User: How can a binder grip a site where exposed leucine, isoleucine and proline side chains lie among many charged groups, most of them acidic? The target is a carrier domain-containing protein from Opitutae, possibly just one domain of it.

Target sequence: MSPTASPVLSAPADTAPAPADDLRSLLKRCSPPTYTAALNYRRTRDPAHLPAIVFGIIERYVDRPLRPRLQMPAEEIRLTADLGLDSLTLTELVILIEETLQLTLAPEELPRLRTLADLHRFIAAKLPK

Starting minibinder: NDESEEEIEKLLIEILEEFKQLLRALRKKFKSNDDDDDEEIEEEYEESKEELREMWDKDMEKLERKRREARERQ

Predicted structure:
Amino acid sequence: MSPTASPVLSAPADTAPAPADDLRSLLKRCSPPTYTAALNYRRTRDPAHLPAIVFGIIERYVDRPLRPRLQMPAEEIRLTADLGLDSLTLTELVILIEETLQLTLAPEELPRLRTLADLHRFIAAKLPK
Amino acid sequence: NDESEEEIEKLLIEILEEFKQLLRALRKKFKSNDDDDDEEIEEEYEESKEELREMWDKDMEKLERKRREARERQ
């Protein structure tokens, strides 16, 4: 009996390109280091880039007088109480993270985002290895 | 009153899902129309977001009212 031979696969579809132009548009209001970290993450999938990406995205949404609070330990930084991020802004920030990192955070995770450490934890849970 | 709390949590998740979809649609509307650095477009986007913020606040007040009513039935 002849087994059906699997064809040699060309480039896998699950690596569909996120073009650099899309990333420039997504991170247009973020700092250049944020864009560079995001580009490097998309090329390598190395999670070492994630802190710079998350920081740069959050910083873009935090009012200037509150930005020094981002130097605190992530477990101590409360997204609403310390950074002034309301629910709409947090939702927009999450959408931008999902689009930049090409992952999905479940809607039920949003009410559980109290600190910056929570955000890092939820992102880490969705990473491939 | 587990049935009431489960129903309230389900409603919250539905509101969050709807809100994410509306905000995605709003972002797409302003993204595809203009790649230029246009302060007018950005201001219009921020005004549209304020309408979503008001809707969110109303939905959350309604949800809190349902929670209070569930506790008062005990």

Reply: It has to cover the nonpolar patches while leaving nearby charges with either a partner or access to water. This 74-residue binder meets the site with two helices joined by a loop. All structures and binding outcomes here are computed predictions, not measurements. Each mutant is built on and compared with the template, the best design so far.

User: What do Glu9→Leu and Leu12→Phe do in the binder's first helix?

Reply: The modelled interaction gets much weaker. Glu9 has no stable contact here, and Leu12 only grazes target Pro111. The mutant cannot be placed reliably, so contacts explain neither the loss nor which replacement causes it.

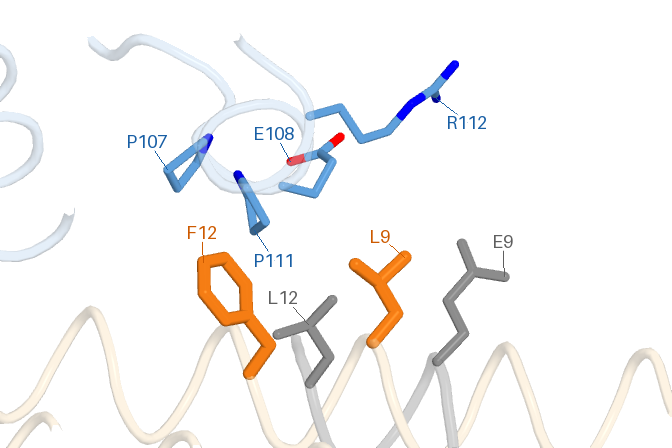
Glu9→Leu and Leu12→Phe near target Pro111 and Arg112, with old side chains gray, new ones orange and target residues blue. These views use one predicted model apiece and draw its polar contacts as dashes; the text counts only contacts that most of the models share.

User: And Glu42→Asn, in the second helix?

Reply: That is computed to be unfavorable. Glu42 forms a salt bridge with target Arg29, which neutral asparagine hardly reaches. The lost charge pair probably matters.

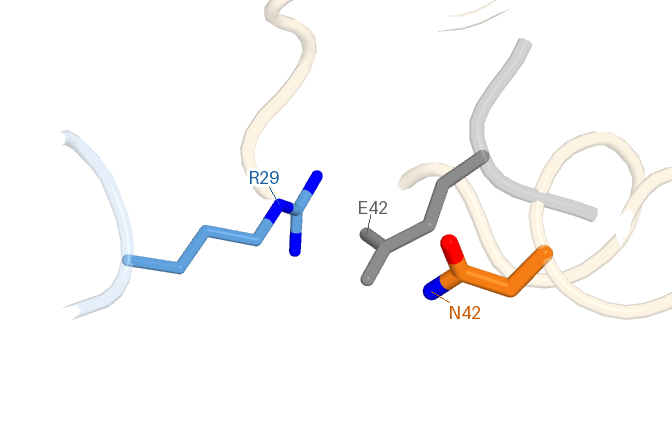
Glu42→Asn beside target Arg29.

User: What about Lys31→Arg with Asp35→Gly, in the loop?

Reply: Predicted binding is about the same, so neither is kept. Lys31 skims the target, while arginine lies against target Ser25 and Leu26 and pairs with Glu99. Glycine gives up a faint contact with target Lys28.

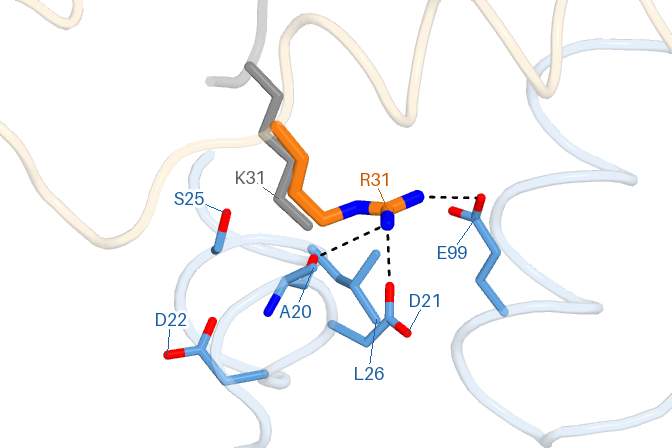
Lys31→Arg near target Ser25, Leu26 and Glu99.

User: How does Arg27→Gly fare?

Reply: The modelled interaction weakens. From the first helix, Arg27 bridges target Glu92 and Glu99 and rests against Ile95. Glycine loses all of this and may also loosen the helix.

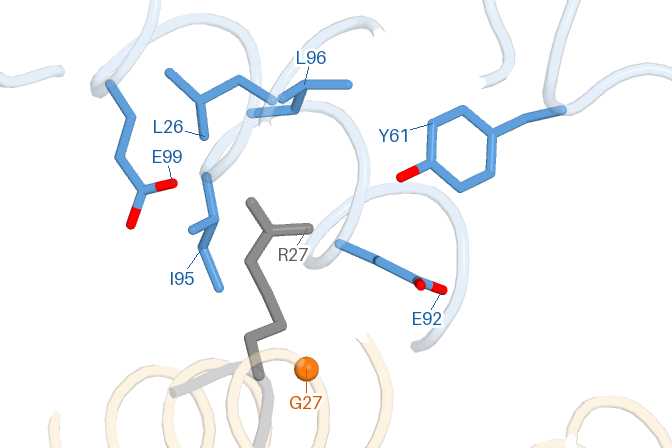
Arg27→Gly near target Glu92, Ile95 and Glu99.

User: What happens with Glu42→Trp?

Reply: It is computed to be unfavorable. Tryptophan still lies against target Arg29 but forms no salt bridge, and binder Tyr45 loses its packing with target Glu92. Together with the asparagine mutant, this suggests that charge matters more than contact alone.

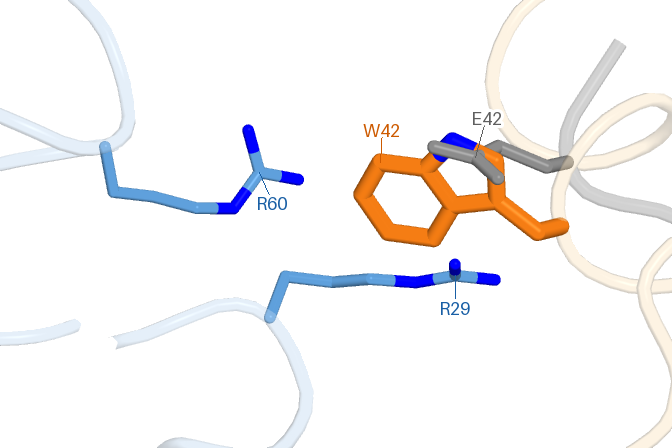
Glu42→Trp near target Arg29 and Arg60.

User: And Leu23→Arg, in the first helix?

Reply: The modelled interaction becomes far weaker. Leu23 nestles against target Thr91, Glu92 and Ile95, whereas the mutant has no dependable bound arrangement. Despite the acids nearby, this spot probably cannot accommodate a long, charged side chain.

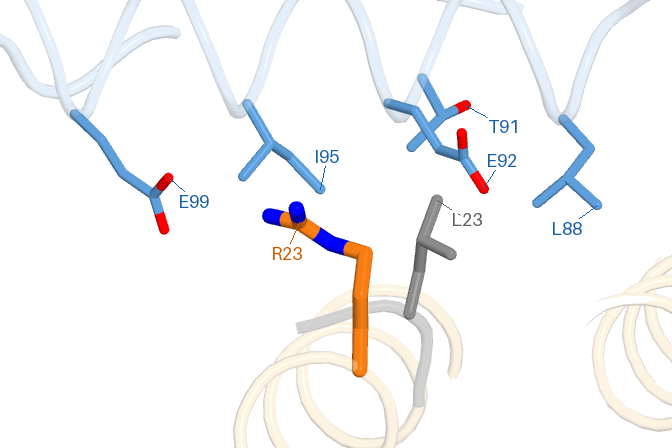
Leu23→Arg among target Thr91, Glu92 and Ile95.

User: What about Asp36→Asn with Glu42→Lys?

Reply: The pair is computed to be strongly unfavorable, leaving the binder's placement uncertain. Loop residue Asp36 has no lasting contact, while lysine would face target Arg29 with a like charge. Repulsion fits the other results at position 42, although this mutant does not isolate it.

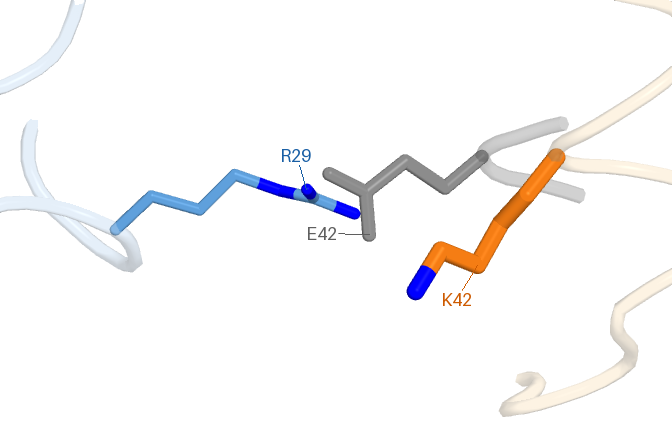
Glu42→Lys beside target Arg29.

User: What do Glu17→Ala and Lys31→Arg do together?

Reply: The modelled interaction gets stronger, and this mutant becomes the template. Alanine keeps Glu17's contact with target Pro107, and Arg31 trades glancing contacts for a salt bridge with target Glu99. Alanine suits a helix and removes an acid near an acidic surface, which may help. Arg31 brings no gain when paired with Gly35, and neither replacement can be credited alone.

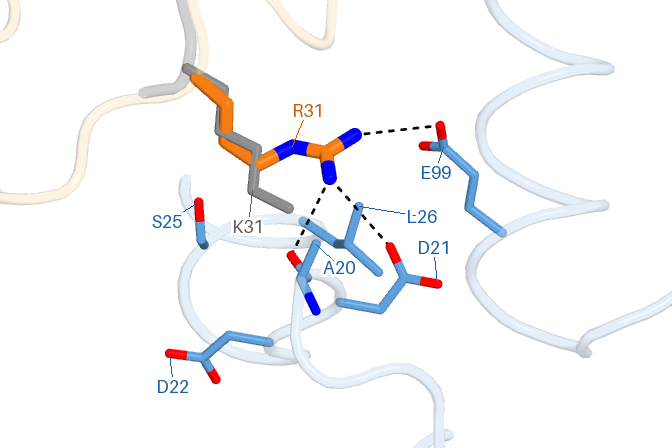
Lys31→Arg near target Asp22, Ser25 and Glu99.

User: And Glu9→Met with Met60→Leu, one in each helix?

Reply: Computed binding hardly changes, and the template stays. Neither position holds a steady contact before or after, though binder Arg31 gains a salt bridge with target Asp22.

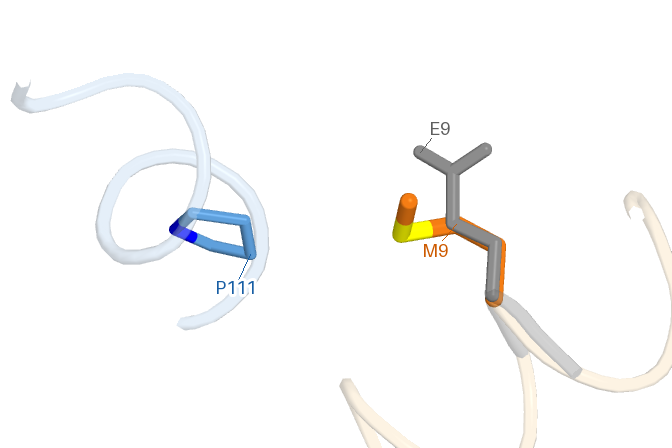
Glu9→Met near target Pro111.

User: How about Ile13→His with Lys49→Tyr?

Reply: Together they make the modelled interaction much weaker. Histidine still meets target Glu108. Tyrosine stays against target Leu88 but turns the salt bridge with Glu92 into a hydrogen bond. Binder Arg27 and Tyr45 also lose packing. The lost charge may contribute, but either replacement could be responsible.

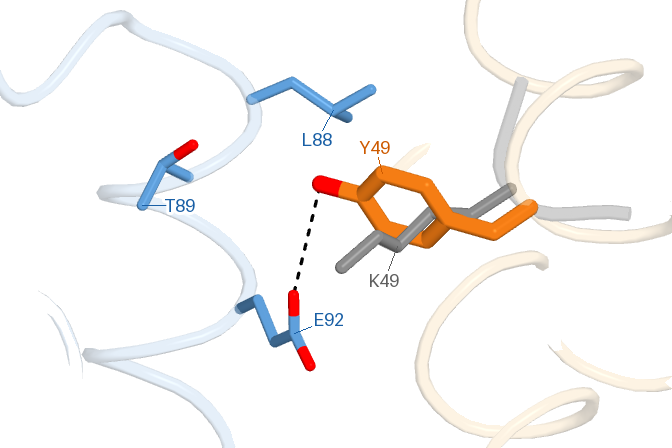
Lys49→Tyr near target Leu88, Thr89 and Glu92.

User: What does Trp56→Leu do in the second helix?

Reply: It is computed to be favorable and joins the template. Tryptophan touches only target Ser87, while leucine also reaches Leu88. Binder Leu52, Lys49 and Ile13 gain packing against target Leu88, Glu92 and Pro107, respectively. The smaller nonpolar side chain seems to let both helices settle more closely.

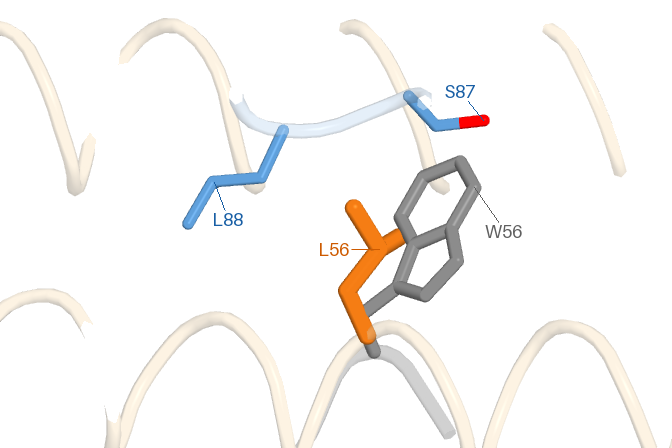
Trp56→Leu beside target Ser87 and Leu88.

User: And Ser4→Asp with Arg24→Gln, in the first helix?

Reply: The modelled interaction holds about level, so neither is carried forward. Position 4 stays off the target. Glutamine exchanges a salt bridge with target Glu98 for packing against Ile95, possibly an even trade.

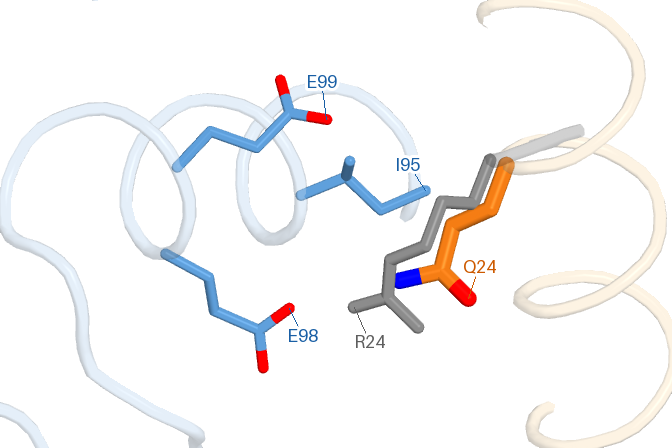
Arg24→Gln near target Ile95, Glu98 and Glu99.

User: What if Arg24→Gln comes with Ile8→Val?

Reply: Predicted binding is again similar, and the template stands. Neither side chain at position 8 engages the target, and glutamine makes the same exchange. Arg24's salt bridge appears dispensable.

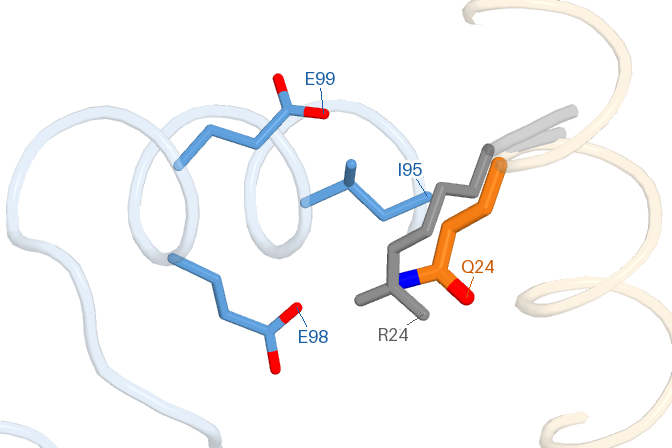
Arg24→Gln beside target Ile95 and Glu98.

User: What comes of Asp34→Asn with Leu56→Ser?

Reply: The modelled interaction gets far weaker. Loop position 34 has no stable contact either way. Serine loses target Leu88 and only brushes Ser87, while binder Arg53 loses a hydrogen bond to target Thr89. Lost nonpolar packing is the likelier cause, though the two replacements are not separated.

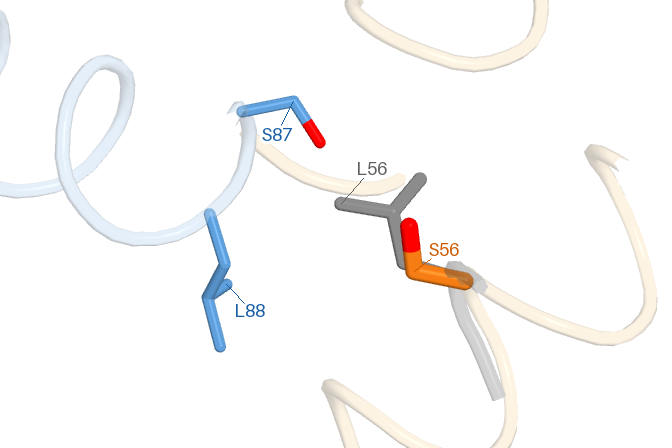
Leu56→Ser beside target Ser87 and Leu88.

User: And Asp38→Glu, early in the second helix?

Reply: It is computed to be roughly neutral and is not kept. Glutamate loses packing against target Lys28 but retains the salt bridge, so either acid seems to serve.

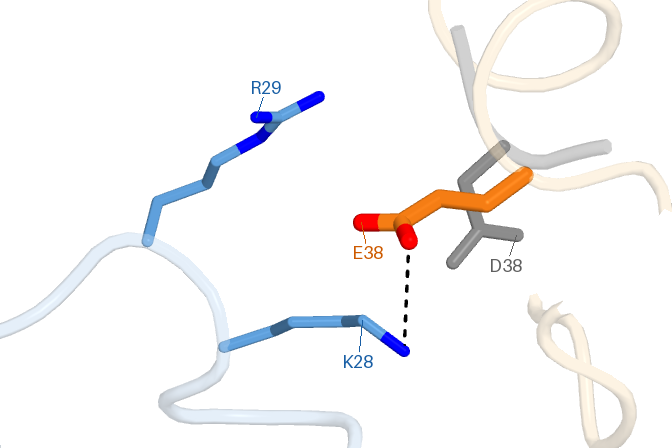
Asp38→Glu near target Lys28 and Arg29.

User: What about Glu5→Arg?

Reply: The modelled interaction is essentially unchanged, and the template stays. This early part of the first helix lies away from the target, which probably explains why reversing the charge is tolerated.

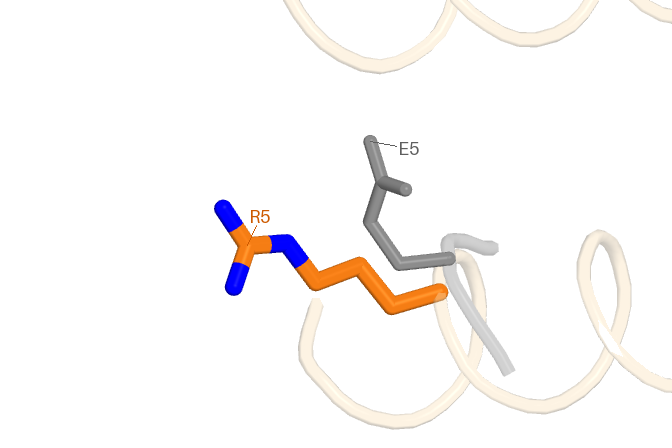
Glu5→Arg, with no target residue close enough to show.

User: How does Ile13→Tyr fare?

Reply: It is computed to be strongly unfavorable. Tyrosine keeps contact with target Glu108 and adds a hydrogen bond to Arg112, but leaves Pro107. Binder Phe19 and Arg24 gain contacts, while binder Lys49, Leu52 and Arg53 each lose some. The large ring may tilt the binder at the second helix's expense.

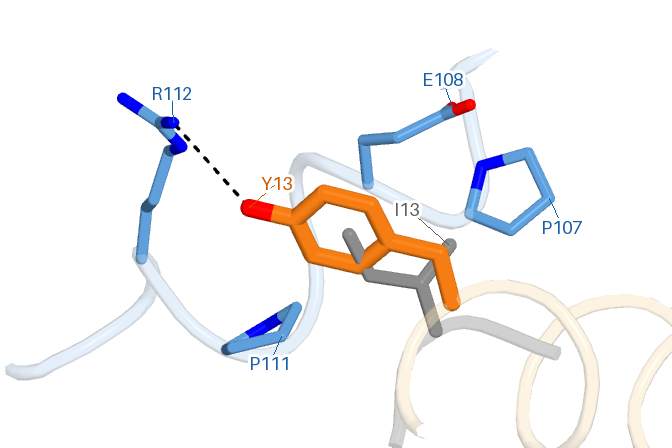
Ile13→Tyr near target Pro107, Glu108 and Arg112.

User: Which design is best overall?

Reply: The template carrying Glu17→Ala, Lys31→Arg and Trp56→Leu. Its modelled interaction is far stronger than the starting design's, and its interface is predicted with confidence.

Final sequence: NDESEEEIEKLLIEILAEFKQLLRALRKKFRSNDDDDDEEIEEEYEESKEELREMLDKDMEKLERKRREARERQ

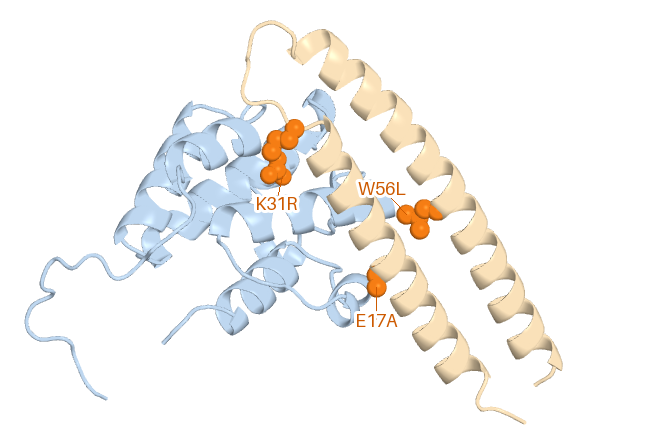
The final complex, with the target pale blue, the binder pale orange and side chains that differ from the start as orange spheres.

User: So what does this target want from a binder?

Reply: The predictions favor medium-sized aliphatic side chains over its nonpolar patches. Binder Leu23 sits among target Leu88, Thr91 and Ile95, and binder Leu52 and Leu56 cover target Leu88. Binder Leu12, Ile13, Leu16 and the small Ala17 line the target stretch from Pro107 to Pro111.

Around these, they favor complementary charges. Binder Lys20, Arg27, Arg31, Lys49 and Arg53 meet the target acids Asp86, Glu92, Glu98 and Glu99, while binder Tyr45 hydrogen bonds to target Glu92. Binder Asp38 pairs with target Lys28. Glutamate is also preferred at binder position 42, although its bridge to target Arg29 is not among the final contacts.

The predictions argue against arginine at binder position 23, glycine at 27, bulky rings at 13 or 56, and probably a small polar residue at 56. A new hydrogen bond or salt bridge does not guarantee better predicted binding, so each should be weighed against the packing of both helices.